# Side-chain swaps in a minibinder against a WYL domain-containing protein

The target is a WYL domain-containing protein from Bacillales, possibly just one domain of it.

Target sequence: MSPVNIEKYVGRKAEIIYQDSKGNFTKRRVSVYSVRDGQVRVLDWGKKSFRTLKEERILSALPFVGRTG

Starting binder, the first reference: NSSPAEQAQYSKDLSVMLDLIDFNLARLDRLKHLDPLFEIFMKQLRAIKKEVQDLAAEKEISKADVKRLGKKLVKKVAQIARRIAIVKAAQ

All structures and binding outcomes here are predicted, not measured.

## F23P and G70D

With F23P and G70D, the predicted interaction is severely undermined. In the reference, binder F23 on helix 1 rests against target V4, S60 and L62, while binder G70 on helix 3 just grazes target F25. The variant cannot be placed reliably on the target. Proline may disrupt the helix, and aspartate may sit poorly beside an aromatic ring, so either swap could be responsible.

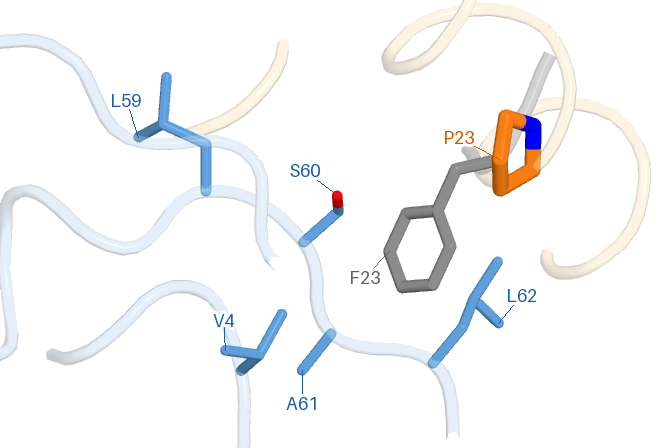
F23P overlaid on the reference pose near target V4, S60 and L62, with the old side chain gray, the new one orange and target residues blue. Dashes in these pictures mark polar contacts in a single prediction; only those that persist from model to model count as bonds in the text.

## D19Y and R27K

In the computational screen, D19Y with R27K is predicted to weaken binding. Binder D19 forms a salt bridge with target K27. Tyrosine gives up that charge pairing, although it lies against target I17 and K27 and hydrogen bonds to target E15.

Binder R27 donates a hydrogen bond to the backbone of target P3, whereas the lysine replacing it finds no lasting partner. Binder F23 also loses touch with target V4. The tyrosine's new contacts apparently do not cover these losses.

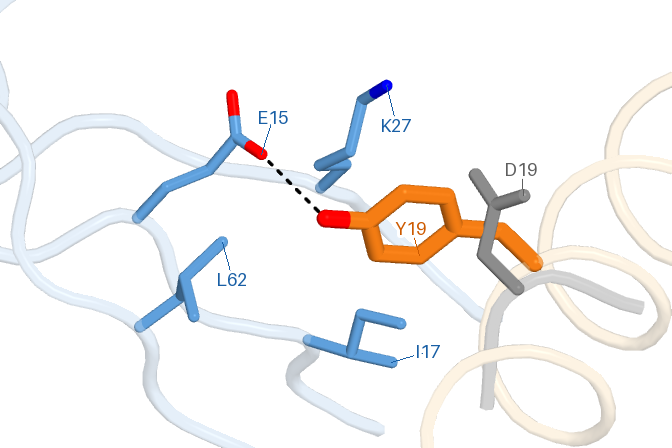
D19Y beside target E15, I17, K27 and L62.

## D13S and M17L

The D13S and M17L variant is modelled to engage the target less strongly than the reference does. Binder D13 sits against target N24, while the shorter serine only brushes target F25. At binder position 17, methionine and leucine both meet that same ring. Reduced reach at position 13 is a plausible cause, but the branched leucine could also fit less well than flexible methionine.

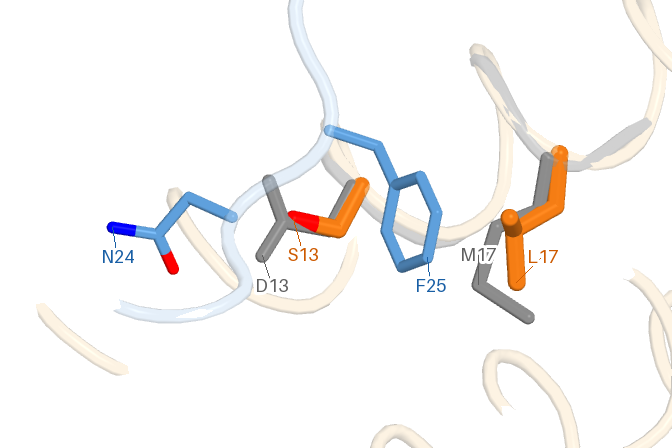
D13S and M17L with target N24 and F25.

## K12S and V16I

Relative to the reference, K12S with V16I is expected to bind better. Binder position 12 has no persistent target contact with either side chain. Binder V16 lies against target I17, F25 and T26, and isoleucine keeps those partners while adding a carbon, which may fill the space more snugly. Nearby, binder D13 shifts from target N24 to F25.

Location makes V16I the likelier contributor, though it is not tested alone. Both swaps carry forward into the new reference.

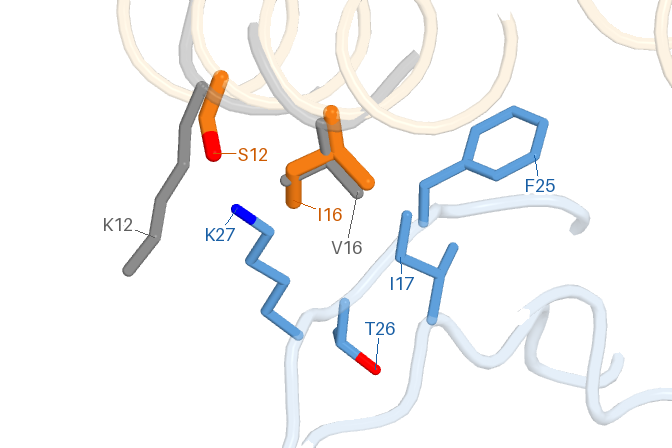
V16I and K12S, shown with target I17, F25, T26 and K27.

## D13H and R27K

The next variant carries D13H and R27K, and it is predicted to bind far more weakly than the reference. Like binder D13, histidine touches target F25 and hydrogen bonds to its backbone, and it also reaches target N24. Lysine at binder position 27 keeps the hydrogen bond to the backbone of target P3. With so much preserved, the contacts do not explain the large drop.

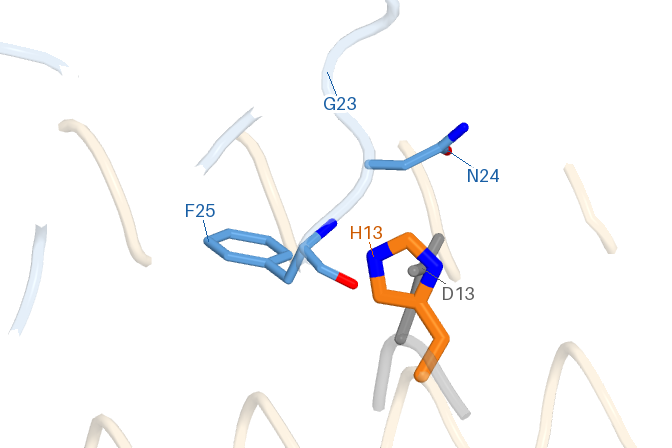
D13H next to target G23, N24 and F25.

## D13F and L20I

When D13F and L20I are introduced into the reference, computed binding is greatly weakened. No trustworthy bound arrangement emerges, so only the old contacts offer clues. A phenylalanine side chain cannot replace the hydrogen bond from binder D13 to the backbone of target F25. Binder L20 leans on target L59, and isoleucine, which branches closer to the backbone, may spoil that fit.

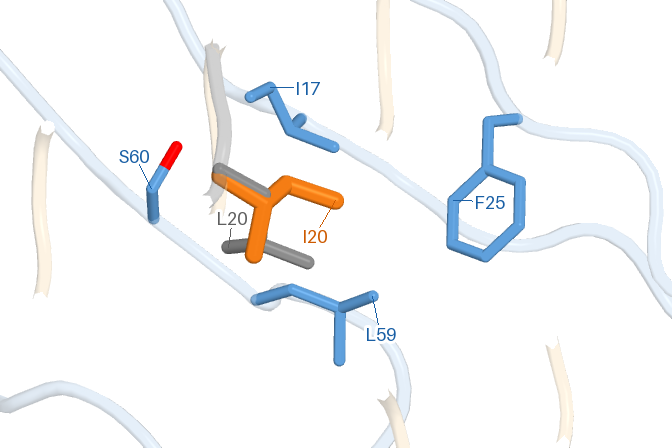
L20I superimposed on the reference pose, with target I17, F25, L59 and S60.

## F23Y and A81L

Owing to F23Y and A81L, the modelled interaction is badly undermined. In the reference, binder F23 contacts target V4, S60 and L62, and binder A81 on helix 3 sits against target P3. The variant's placement is too uncertain to read contacts from. Both swaps add bulk, so crowding is a reasonable guess, and the tyrosine hydroxyl may also be costly to bury.

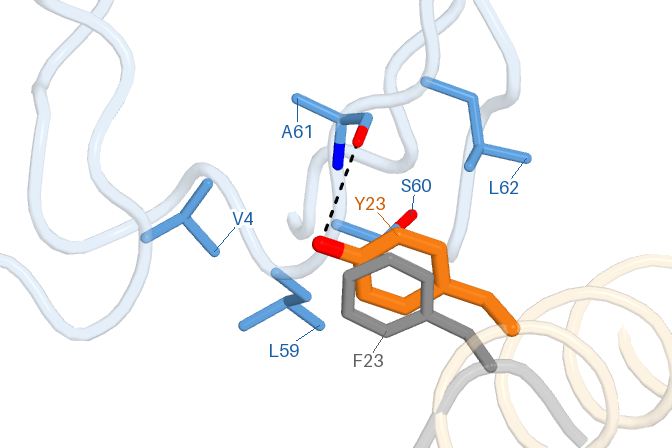
F23Y with target V4, L59, S60 and L62.

## L20F and F23M

The screen predicts that L20F with F23M weakens binding sharply. These binder positions lie about a helical turn apart, with L20 on target L59 and F23 on target V4, S60 and L62. The swaps effectively move the aromatic ring one turn along, and no convincing complex results. Both side chains remain hydrophobic, which suggests that this patch also depends on shape.

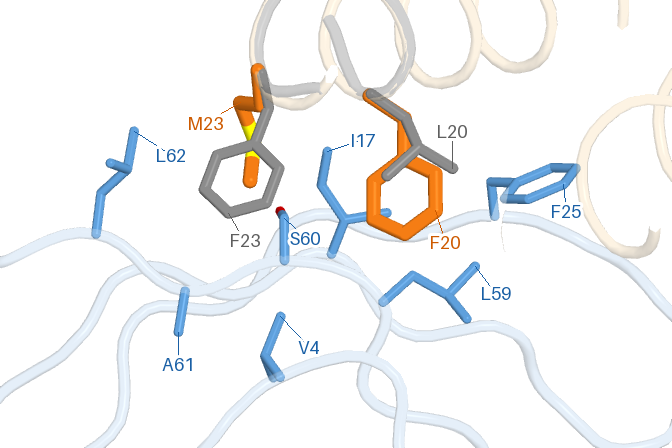
L20F and F23M laid over the reference pose, near target V4, I17, L59 and L62.

## R27N and A85V

The R27N and A85V variant is expected to engage the target less strongly than the reference does. Asparagine is much shorter than binder R27 and loses its hydrogen bond to the backbone of target P3. At binder position 85 on helix 3, valine touches target M1 just as alanine does.

Elsewhere, binder V77 gains contact with target P3 and binder F23 leaves target V4. This end of the interface may be settling into a less favorable fit.

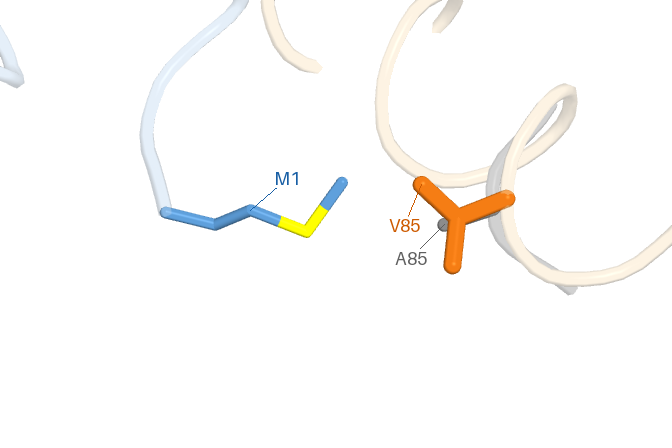
A85V beside target M1.

## I16W and D19Y

Compared with the reference, I16W with D19Y is predicted to bind much worse. Binder I16 nestles against target I17, F25 and T26, and binder D19 pairs with target K27. The variant has no dependable bound position. Tryptophan may be too large for the isoleucine's site, and tyrosine again removes the charge needed for the salt bridge.

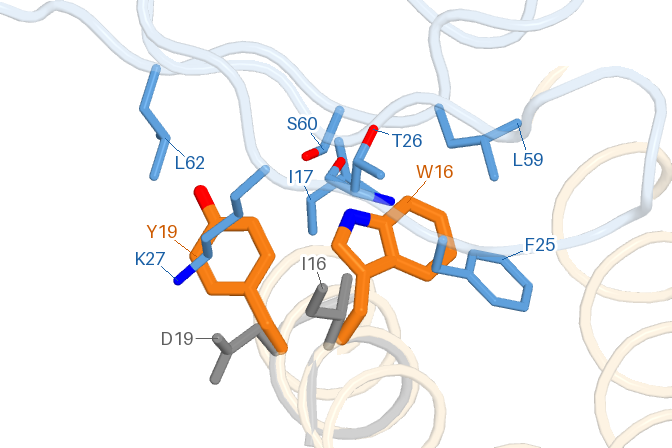
I16W and D19Y overlaid on the reference pose, with target I17, F25, T26 and K27.

## I21V and F23I

With I21V and F23I, the binder is computed to bind more strongly than the reference. Binder position 21 makes no sustained target contact before or after. At binder position 23, isoleucine retains target L62 but gives up target V4 and S60. Binder V74 on helix 3 now reaches target L59, while binder R27 loses its hydrogen bond to target P3.

One reading is that the smaller side chains let the helices seat better around target L59. The V4 contact and the P3 hydrogen bond appear dispensable, at least in this setting. This variant becomes the reference.

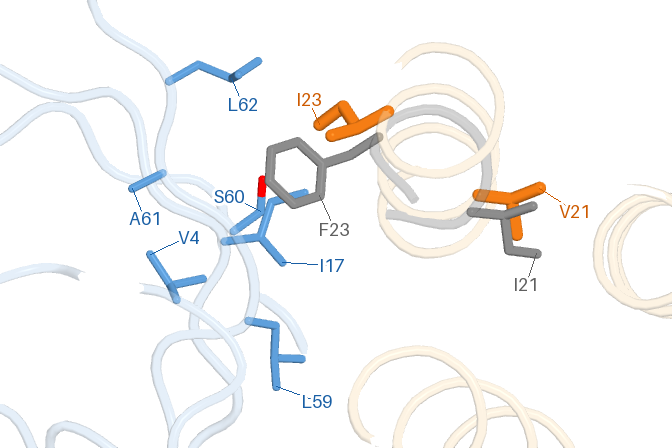
F23I and I21V, shown with target V4, I17, L59, S60 and L62.

## L20F and R82Y

Introducing L20F and R82Y weakens predicted binding drastically. In the reference, binder L20 touches target I17 and L59, and binder R82 on helix 3 lies along target M1. The variant cannot be positioned with any confidence. Both variants containing L20F behave this way, which suggests that the ring is too bulky here, although each includes another swap.

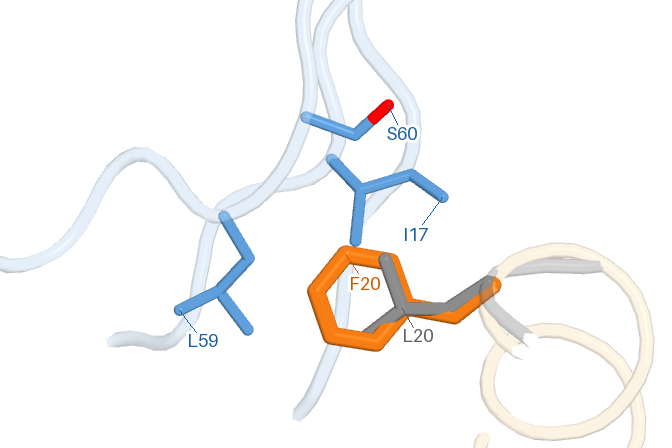
L20F superimposed on the reference pose beside target I17, L59 and S60.

## D13E and D19M

As a result of D13E and D19M, the computed interaction is undermined. Glutamate at binder position 13 keeps the hydrogen bond to the backbone of target F25, but its packing moves to target N24. Methionine at binder position 19 only skims target I17 and K27, and the salt bridge is gone.

Binder I16 and V77 gain contact with target K27 and P3 respectively, while binder V74 loses target L59. Every variant that replaces D19 fares worse, so the missing charge is a likely contributor.

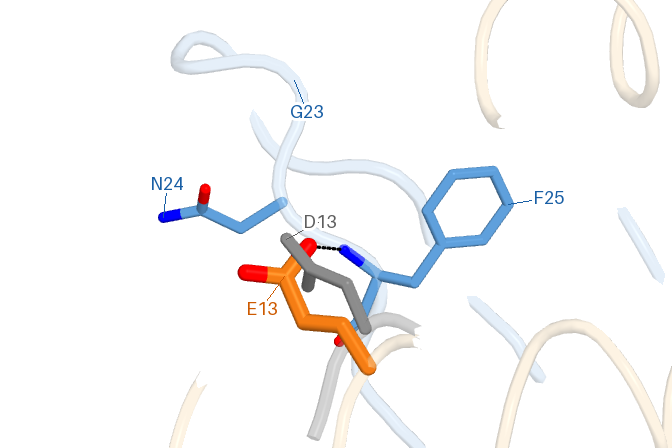
D13E near target G23, N24 and F25.

## M17F and V77A

In the screen, M17F with V77A is predicted to weaken binding by a wide margin. Binder M17 rests on target F25, and binder V77 makes only glancing contact with target P3 and L59. No reliable complex is obtained for the variant. A rigid ring may not fit where methionine can bend, and trimming the valine could loosen packing around helix 3.

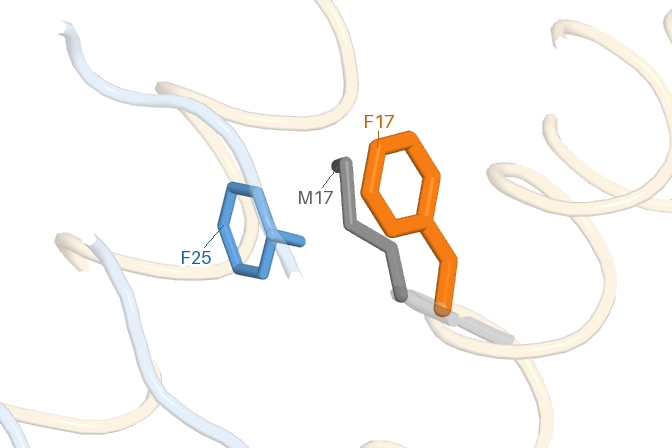
M17F with target F25.

## D13N and G70A

The D13N and G70A variant is modelled to engage the target more strongly than the reference does. Asparagine is about the size of aspartate, but its amide can donate hydrogen bonds as well as accept them. It keeps both the packing and the backbone hydrogen bond with target F25, and adds a hydrogen bond to target N24. Binder A70 puts a methyl group against target F25, which glycine hardly reaches, and alanine generally stabilizes helices too.

Binder I16 also gains target K27, while binder D19 keeps its salt bridge to that lysine but no longer packs against it. Binder K67 loses a hydrogen bond to the backbone of target K22. Either swap could account for the net gain, and both enter the reference.

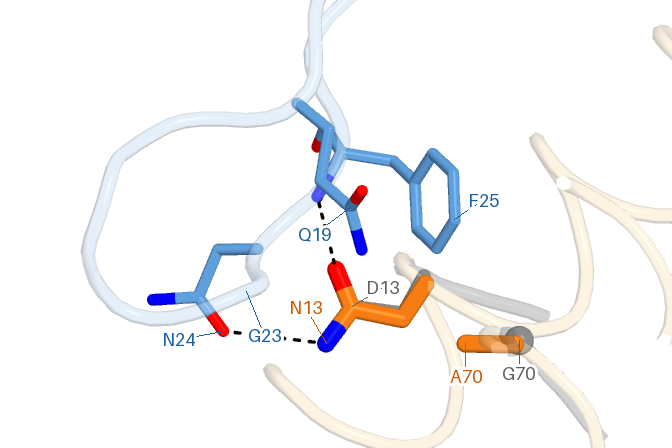
D13N and G70A among target Q19, G23, N24 and F25.

## I16E and R82W

Relative to the reference, I16E with R82W is expected to bind far worse. Glutamate at binder position 16 forms a salt bridge with target K27 and still touches target F25, but loses the isoleucine's contacts with target I17 and T26. Binder W82 settles against target M1, which the arginine now only grazes. Placing a charge in a largely hydrophobic site probably costs more than these additions return.

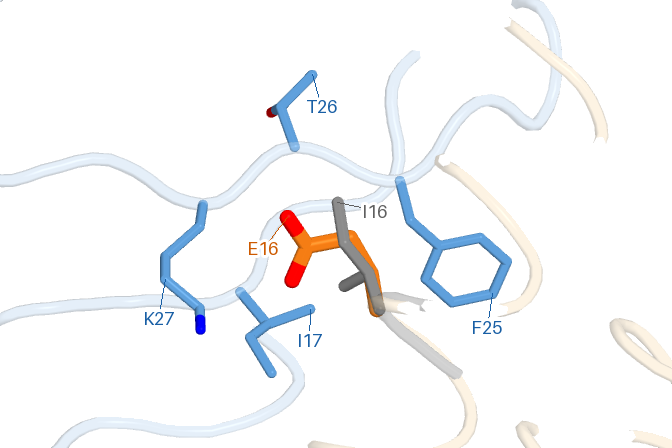
I16E with target I17, F25, T26 and K27.

## L20A and I23H

A variant with L20A and I23H is predicted to bind much more weakly than the reference. Binder A20 still touches target I17 and L59, and binder H23 meets target S60 as well as L62. Binder N24 and R27 gain hydrogen bonds to the target backbone at L59 and P3 respectively, and binder D19 again lies against target K27. However, binder Q9 loses target N24, and binder V74 loses target L59.

Alanine buries much less surface than leucine, and histidine is more polar than isoleucine. The added hydrogen bonds seem unable to make up for poorer hydrophobic packing.

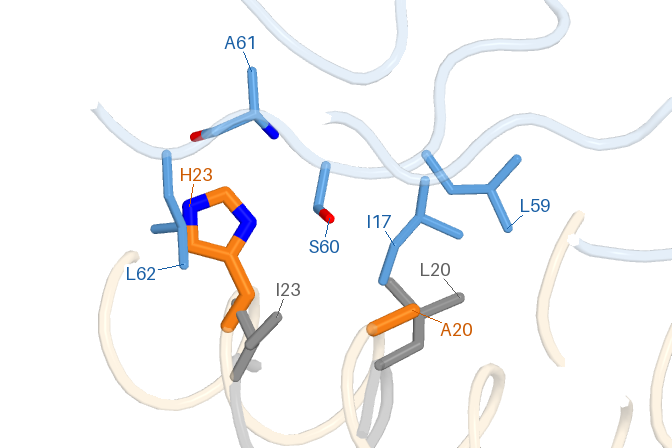
I23H and L20A beside target I17, L59, S60 and L62.

## What the predictions favor for this target

The best design is the D13N and G70A variant, which also carries K12S, V16I, I21V and F23I. It is predicted to bind far better than the starting binder, with a confidently modelled interface.

Final sequence: NSSPAEQAQYSSNLSIMLDLVDINLARLDRLKHLDPLFEIFMKQLRAIKKEVQDLAAEKEISKADVKRLAKKLVKKVAQIARRIAIVKAAQ

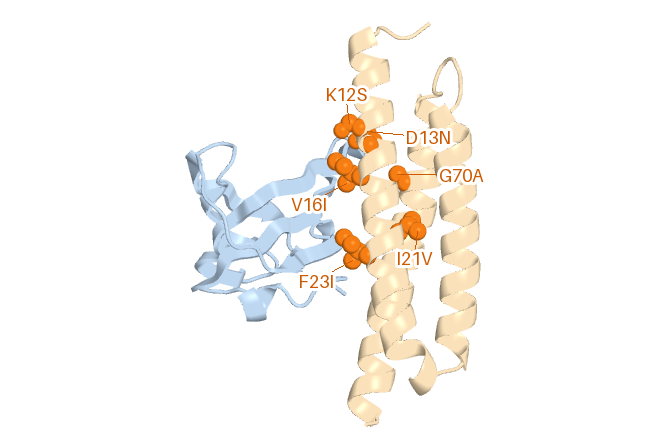
The whole final complex, with the target pale blue, the binder pale orange and side chains that differ from the start as orange spheres.

Because all swaps come in pairs, preferences at single positions are inferences. The predictions favor a stripe of medium-sized hydrophobic side chains along binder helix 1: I16 against target I17, F25, T26 and K27, M17 on target F25, L20 on target I17 and L59, and I23 on target L62. Helix 3 supports it with smaller nonpolar residues, placing A70 on target F25, V74 on target F25 and L59, and A81 on target P3.

Around that stripe, they favor polar groups matched to their partners. Binder position 13 does best with a compact amide that hydrogen bonds to target N24 and the F25 backbone, with binder Q9 also resting on target N24. Binder position 19 does best as an aspartate facing target K27.

The predictions argue against aromatic rings at binder positions 16, 17 and 20, shrinking L20, proline or polar rings at position 23, and acidic residues at positions 16 and 70. They also discourage trading well-fitted hydrophobic packing for an extra hydrogen bond or salt bridge.